Client: A proline stands out at this site, set in a target loop and touched by two of the binder's aromatic rings. The target is the AMP-binding enzyme C-terminal domain-containing protein from Tuber, possibly just one domain of it.

Target: MASPTSTAATPLLPASELEAKHYYHGLPSRPVLVARTGKDTWKLPTGPWAYLRDKELRPVGDHLLKEVWDNHLIAPILNILKSKEVKWTSIDVVRIGFADESVAPVVVWIGVKPDTLSREDGFAVANECKQLLVAKKIHDVEVEIRESIVTRLVKITS

Starting 64-residue minibinder: MKEFYAPYADKDFVSFVISYLKKKGKTDEEIQAYLEKLSAEAEKNPGKPIKVFDDGNISSQIVE

Structure prediction before any mutation:
């Protein structure tokens, strides 16, 4: 028996690069993911129906996070971003999930200027923010960081 | 009116706001006025949270 392929090829693109590019498929700008605290493993779709499912944003609605955000979380989060010199552009509390599913998780969604935050530094920042959520007993909210531009005039066609 | 302008806004978040308000039956003029209201609130207190929709979505954005 020939030996197992000890030369198993490294993927043509690293899995993390594929995830960064495709995680937000379906959003208008297709923003690049920098880092996230979710524990699920992202996988490129395979098989006879291999296609990327669309992500979409939804209102938060009822959630415990809304009781503590204004007075207990936003300021410490901003302090983390400042201390790590993150060039953030936006911070949103929003549900982000697949358009074909009825449930979407609540996310603290941080935008940063393109090319200003590495994946490693982004992961550290996101985890520090997650620890603040956990300290307030919020375990079902993840932190996601993506590249984003906030400009004076944003043209949106509908 | 097919185009909306939202000062100081992330494109994906603003697209979501527009889509939600259209689903709620708002006119283009009402949506544009709401986007301008959000931008004005963001300018008052840069980096401070603002409420979006009655259900309390939260956005904070850098204002030049």
């Amino acid at each position: 028996m020939a030996s197992p392929t000890s030369t198993a090829a490294t993927p043509l693109l690293p899995a993390s690069e594929l995830e960064a590019k495709h995680y937000y498929h379906g959003l208008p700008s297709r923003p690049v993911l920098v880092a996230r605290t979710g524990k699920d493993t992202w996988k490129l779709p395979t098989g006879p129906w291999a296609y990327l499912r669309d992500k979409e944003l939804r209102p938060v609605g009822d959630h415990l996070l809304k009781e503590v955000w204004d007075n207990h979380l936003i300021a410490p989060i901003l302090n983390i971003l400042k201390s790590k010199e993150v060039k953030w552009t936006s911070i949103d509390v929003v549900r982000i999930g697949f358009a074909d599913e009825s449930v979407a998780p609540v996310v603290v969604w941080i935008g940063v200027k393109p090319d200003t935050l590495s994946r490693e530094d982004g992961f550290a920042v996101a985890n520090e923010c997650k620890q603040l959520l956990v300290a307030k007993k919020i375990h079902d909210v993840e932190v996601e960081i993506r590249e984003s531009i906030v400009t004076r005039l944003v043209k949106i066609t509908s | 009116m097919k185009e909306f302008y939202a000062p100081y806004a992330d494109k994906d978040f603003v697209s979501f706001v527009i889509s939600y308000l259209k689903k709620k039956g708002k006119t283009d003029e009402e949506i544009q006025a709401y986007l301008e209201k959000l931008s004005a609130e963001a300018e008052k207190n840069p980096g401070k949270p603002i409420k979006v929709f009655d259900d309390g979505n939260i956005s904070s954005q850098i204002v030049e």

Consultant: That is the target's P59. Every structure and binding effect here comes from computation, not measurement. Mutated residues are the binder's, and their partners are the target's. Each variant builds on the baseline, the best design so far.

Client: Strand residue E3 lies against target K155, forming a salt bridge. Does E3F undermine what the baseline does well?

Consultant: No, it keeps pace in the predictions. The ring still rests on K155, so nonpolar contact may substitute for the charge pair. The baseline stays.

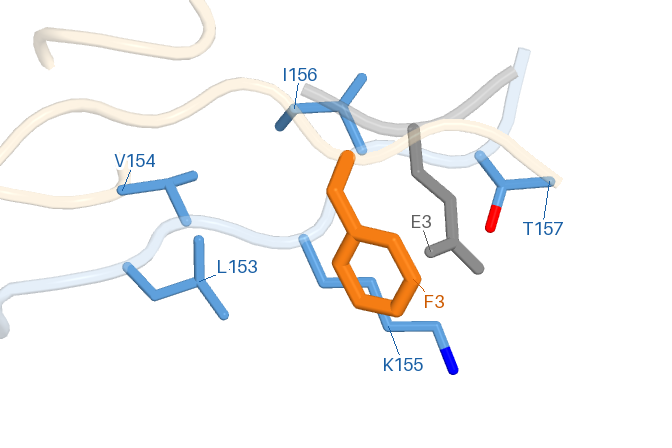
E3F beside target L153 to T157, with the old side chain gray, the new one orange and target residues blue. Here and below, any dashes link polar atoms that lie close in one sampled model; the text counts only contacts that most of the models share.

Client: Helix residue I18 touches target I156. What does I18L do to binding?

Consultant: It leaves predicted binding essentially unchanged and is not adopted. Leucine, similarly sized and nonpolar, reaches I156 and S158.

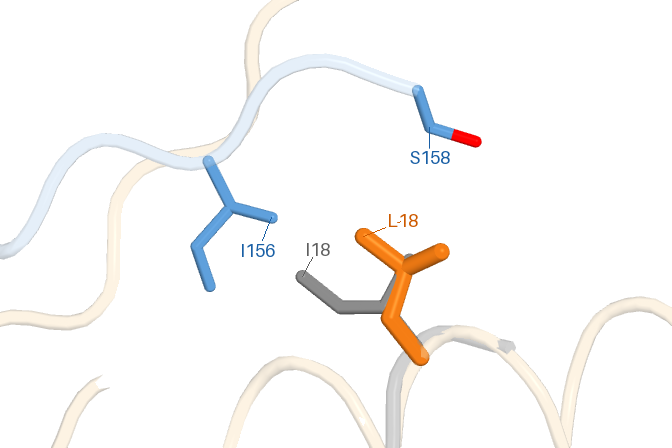
I18L with target I156 and S158.

Client: Strand residue P7 grazes target T151, R152 and L153, while loop residue K51 pairs with D70. Does P7F+K51R strengthen the hold?

Consultant: Yes, predicted binding strengthens, and this becomes the baseline. F7 covers R152 and L153, while R51 keeps the salt bridge and hydrogen-bonds to K66's backbone. Either could be responsible.

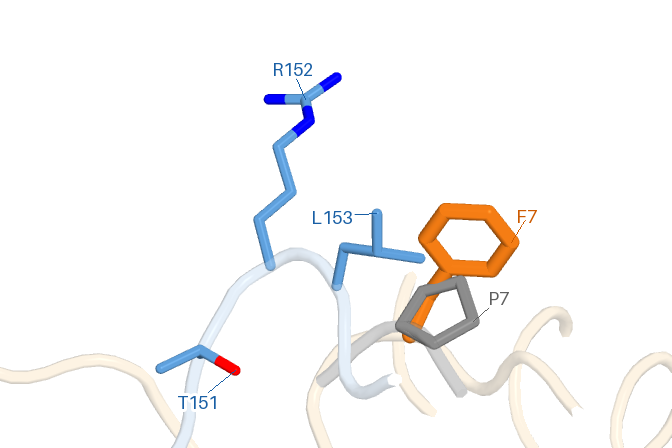
P7F with target T151, R152 and L153.

Client: Helix residue F16 nestles against target L57, R58, P59 and V94. How do you rate F16T?

Consultant: Very harmful, most likely, by the predictions. Threonine reaches only L57, probably leaving a largely nonpolar patch unfilled.

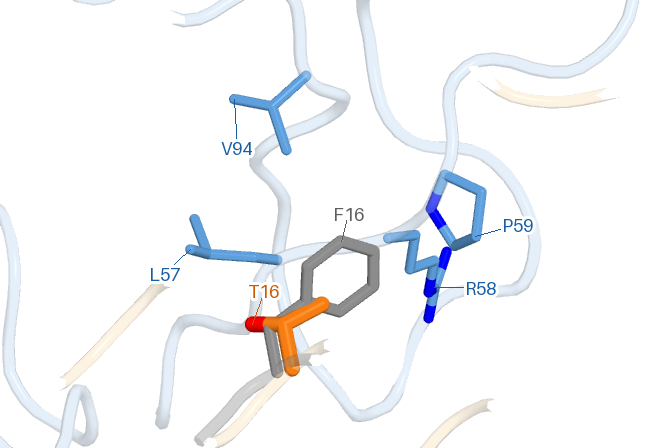
F16T with target L57, R58, P59 and V94.

Client: In the loops, Y8 contacts target T151 and R152, P49 touches I74, and E64 has a backbone hydrogen bond to K113. Does Y8F+P49E+E64Q undermine the baseline?

Consultant: No, it is predicted to build on it, and all three are kept. F8 retains the backbone bond to T151. E49 keeps I74 and hydrogen-bonds to W69, despite D70's like charge nearby. Q64 lies against W88 and pairs backbones with T89. The added bonds may explain the gain, though no mutation is isolated.

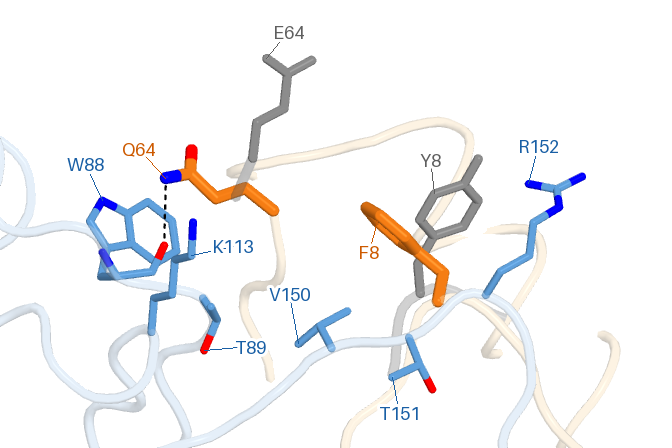
Y8F+E64Q with target W88, T89, K113 and V150 to R152.

Client: E3 still forms its salt bridge with target K155. Explain what E3N does.

Consultant: It severely impairs predicted binding. Asparagine makes no lasting contact. Since phenylalanine is tolerated, the position seems to need a side chain that reaches K155, charged or not.

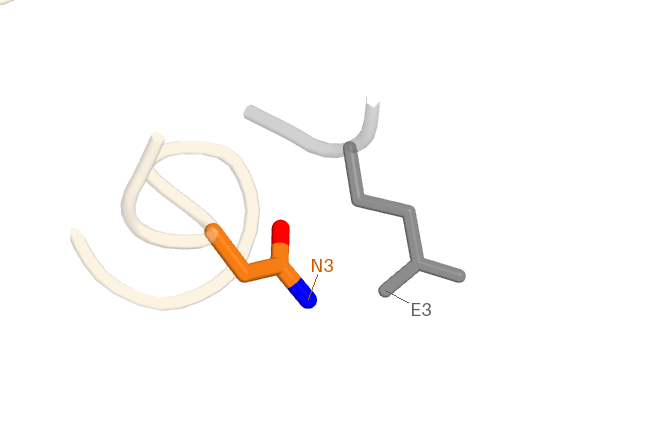
E3N, with the old binder laid onto the new pose and no target residue near enough to draw.

Client: I18 touches target I156, and Q61, in the second strand, skims I91 and D92. Does I18M+Q61D tighten the grip?

Consultant: No, predicted binding weakens. M18 loses I156, and D61 puts negative charge beside D92, probably causing repulsion. Binder K2 and F4 also lose their backbone bonds. The blame cannot be divided.

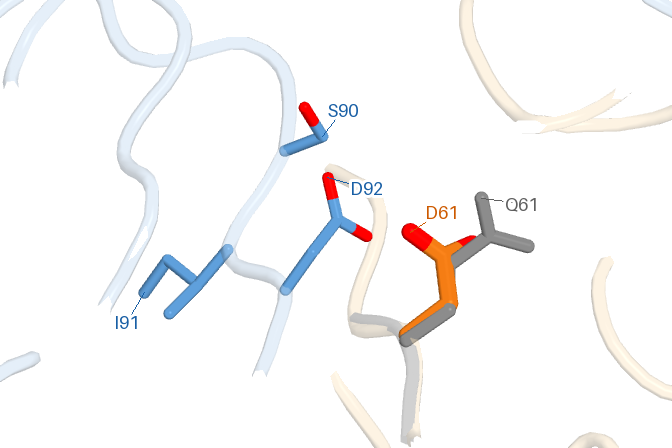
Q61D with target S90, I91 and D92.

Client: F8 bonds to target T151. In the helix, D12 hydrogen-bonds to S29 and touches W109, while F13 meets D92 and V94. Rate F8M+D12N+F13Q.

Consultant: Strongly harmful, the predictions suggest. M8 adds contact with R152, but N12 loses the bond to S29's backbone and Q13 only brushes S90 and D92. Those losses may outweigh the addition.

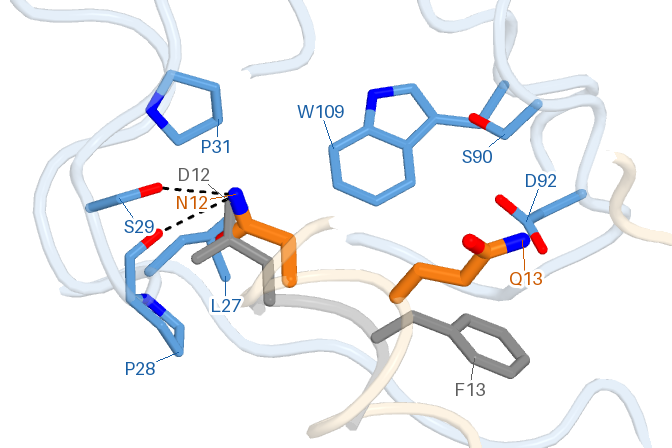
D12N+F13Q with target S29, D92, W109 and neighbors.

Client: Strand residue F4 pairs backbones with target I156 and touches S158, and loop residue S59 bonds to V60's backbone. Does F4M+S59T undercut the baseline?

Consultant: No, it is expected to keep pace, without replacing it. T59 preserves the bond, as another hydroxyl side chain can. M4 merely grazes L153, and the contacts don't explain why that costs so little.

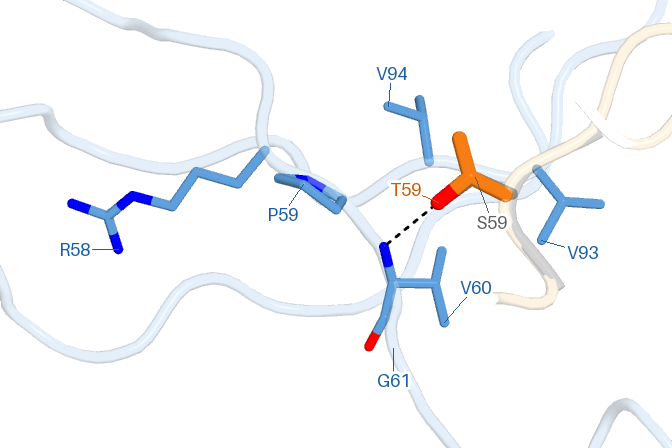
S59T with target R58 to G61, V93 and V94.

Client: Strand residues A6 and V63 meet target V154 and V150 respectively, and E49 contacts W69 and I74. What does A6G+E49L+V63Y do?

Consultant: It sharply impairs modelled binding. G6 keeps its backbone bond and Y63 still touches V150, while L49 holds I74 but loses W69. That lost hydrogen bond may matter, or glycine may loosen the strand.

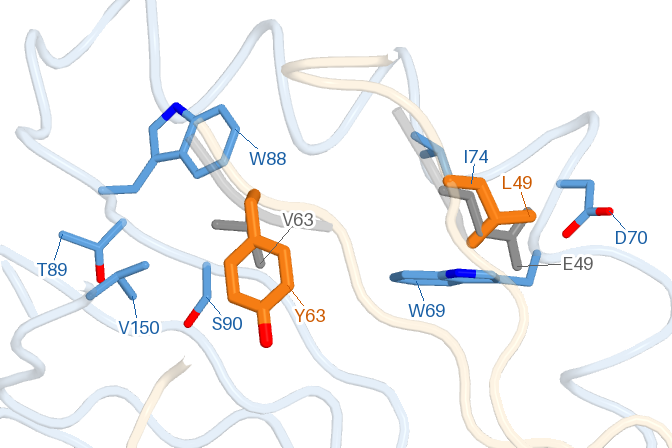
V63Y+E49L with target W69, I74, V150 and neighbors.

Client: Helix residue K22 hydrogen-bonds to target S158. Does K22N strengthen binding?

Consultant: No, predicted binding stays roughly level, and K22 remains. Asparagine makes no stable contact, so these bonds at the target's chain end seem dispensable.

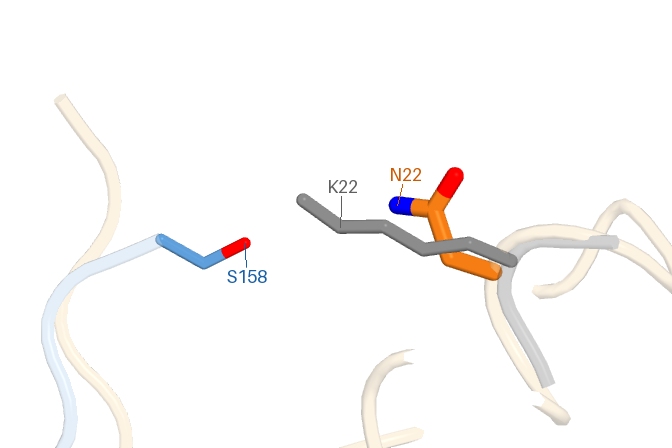
K22N with target S158.

Client: Loop residue A9 pairs backbones with target T151, and Q64 holds W88 and T89. Your rating for A9I+Q64I?

Consultant: Probably harmful to predicted binding. Both isoleucines lose those contacts and only skim the area around V150. Their branched side chains may disturb the backbone pairing.

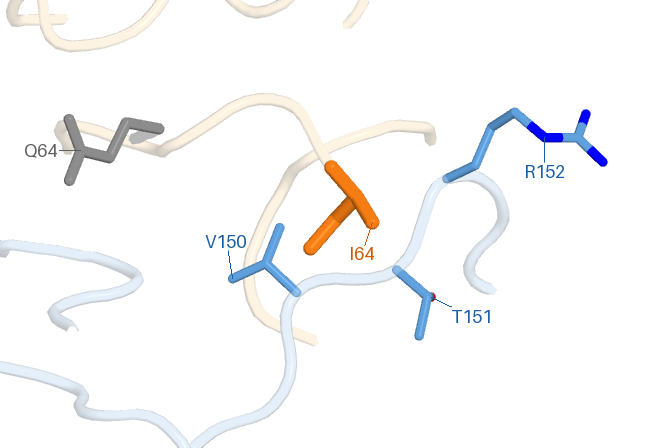
Q64I with target V150 to R152, the old binder laid onto the new pose.

Client: Terminal M1 touches target T157 and S158, and F13 meets D92 and V94. Does M1G+F13I undermine the baseline?

Consultant: Yes, according to the predictions. G1 hardly reaches its partners, and I13 trades V94 for W109 while keeping D92. Smaller side chains at either position may fit less snugly.

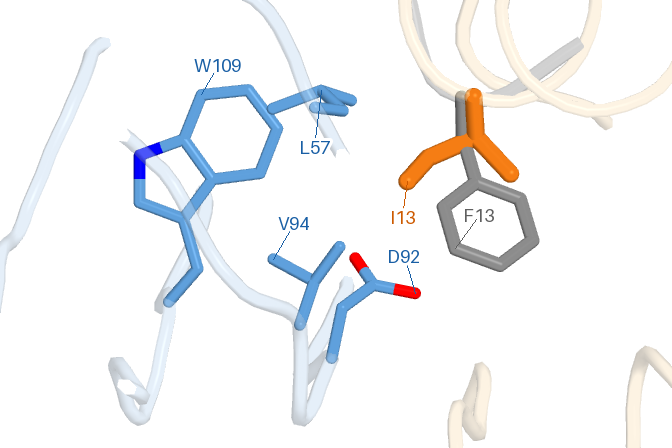
F13I with target L57, D92, V94 and W109.

Client: Strand residue I62 sits among target I74, W88 and I91, pairing backbones with I91. A9 bonds to T151, and Q64 to W88 and T89. Explain the effect of A9W+I62N+Q64W.

Consultant: It greatly impairs predicted binding. The binder cannot be placed reliably, so its new contacts are unknown. A polar residue in a nonpolar pocket, or crowding by either tryptophan, could be the cause.

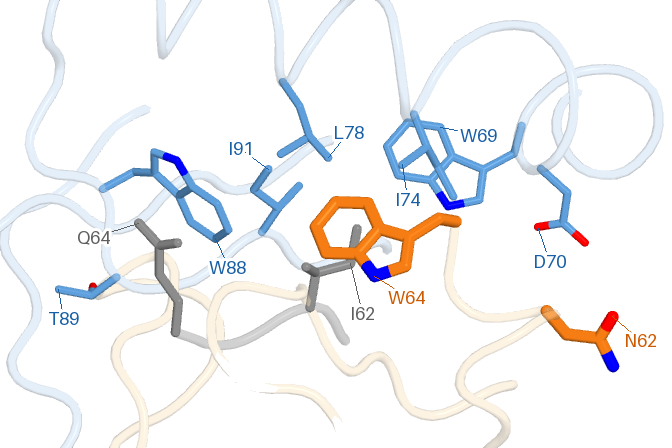
Q64W+I62N laid onto the earlier design's pose, with target I74, W88, I91 and neighbors.

Client: Q61 only skims target I91 and D92. Does Q61R firm up the hold?

Consultant: Yes, it strengthens predicted binding and becomes the baseline. Arginine lies along D92 and forms a salt bridge, apparently outweighing the like charge of nearby target R146.

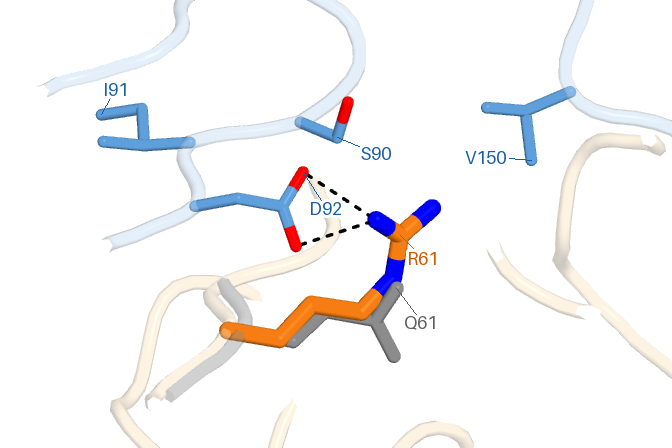
Q61R with target S90, I91, D92 and V150.

Client: F4 contacts target I156 and S158, loop residue F53 rests on P59, and I62 meets I74, W88 and I91. Rate F4L+F53L+I62V.

Consultant: Very harmful, going by the predictions. L4 touches I156 without the backbone bond, L53 loses P59, and V62 keeps its bond to I91 but no longer packs against it. Each side chain shrinks, so thinner packing is plausible.

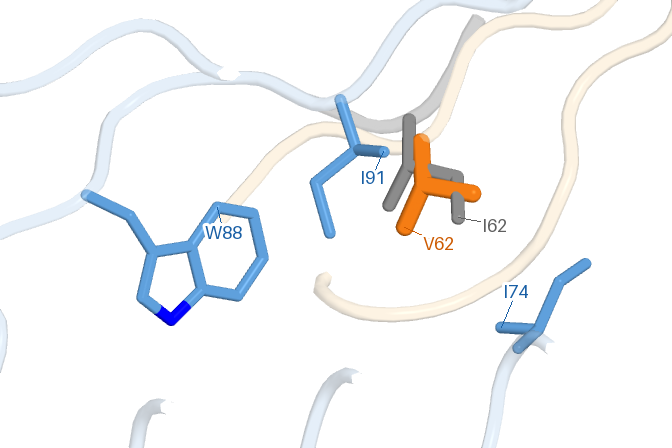
I62V with target I74, W88 and I91.

Client: F8 contacts target T151 and R152, R61 pairs with D92, and loop residue N57 touches P59 and bonds to the backbones of V60 and G61. Does F8Y+N57S+R61I undermine the baseline?

Consultant: Yes, predicted binding falls. Y8 adds a hydrogen bond to R152, but S57 keeps only G61 and I61 forfeits the salt bridge. Those losses probably dominate.

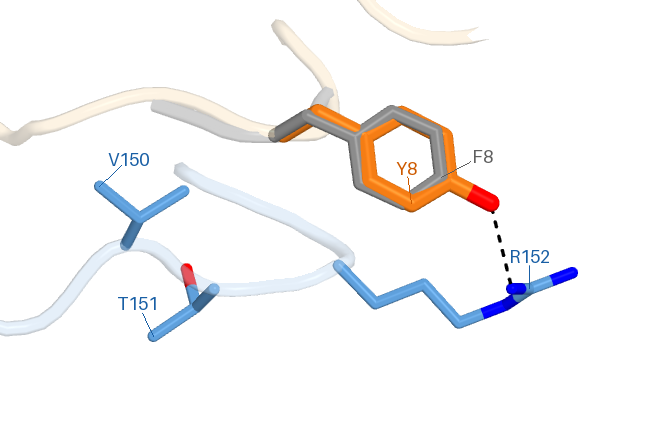
F8Y with target V150, T151 and R152.

Client: F8 lies against target R152, while loop residue I58 touches V60, H63 and K66 and pairs backbones with G61. What does F8E+I58R do?

Consultant: It leaves expected binding about the same and is not adopted. E8 keeps the backbone bonds to T151 and R152. R58 adds one to V60, perhaps offsetting lost packing and its like charge beside K66.

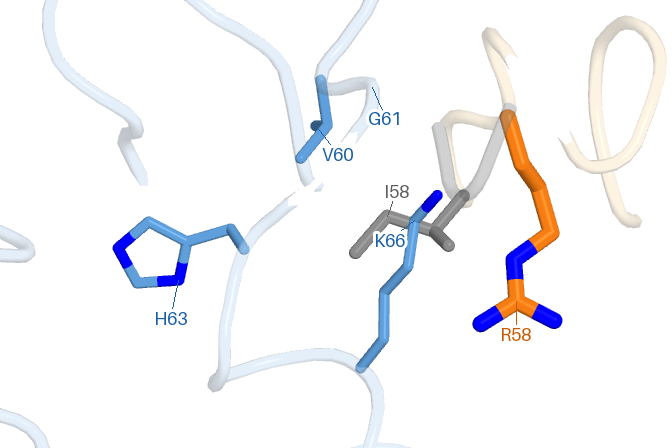
F8E's companion mutation, I58R, with target V60, G61, H63 and K66.

Client: F53 rests on target P59. Does F53Y strengthen the hold?

Consultant: No, predicted binding gets much weaker. Tyrosine loses steady contact with the target, perhaps because its hydroxyl cannot be accommodated there.

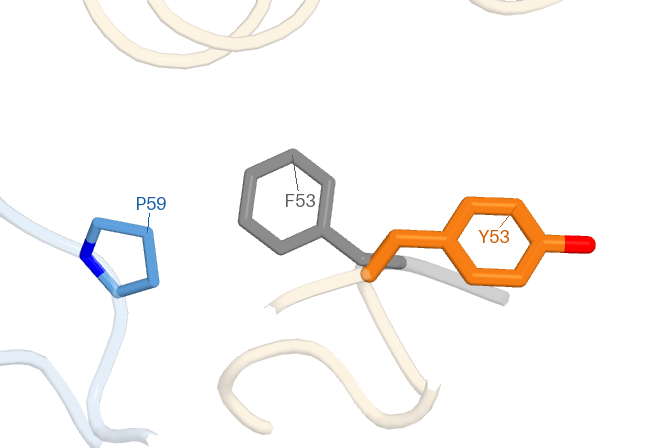
F53Y with target P59.

Client: Which design is best overall?

Consultant: The one carrying P7F+Y8F+P49E+K51R+Q61R+E64Q. It is predicted to bind far better than the start, with a confidently modelled interface.

Final design: MKEFYAFFADKDFVSFVISYLKKKGKTDEEIQAYLEKLSAEAEKNPGKEIRVFDDGNISSRIVQ

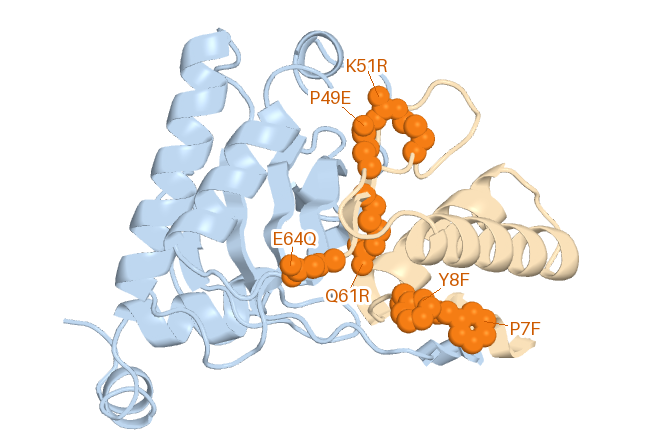
The final complex, target pale blue and binder pale orange, with changed side chains as orange spheres.

Client: What does this target want from a binder?

Consultant: The predictions favor two stretches of backbone pairing, along target T151 to S158 and T89 to V93, supported by nonpolar packing. Around target P59 they favor phenylalanine at binder positions 16 and 53. Binder position 61 benefits from arginine opposite target D92, and position 3 seems to need enough reach to touch K155.

Grouped mutations give less certain support for binder F7, D12, F13, E49, R51, I62 and Q64. Binder positions 8 and 22 look more forgiving, and 18 accepts leucine.

The predictions argue against threonine at binder position 16, tyrosine at 53 and asparagine at 3. More tentatively, they discourage negative charge beside target D92, smaller or polar residues at binder position 62, and bulky nonpolar residues at 9 and 64.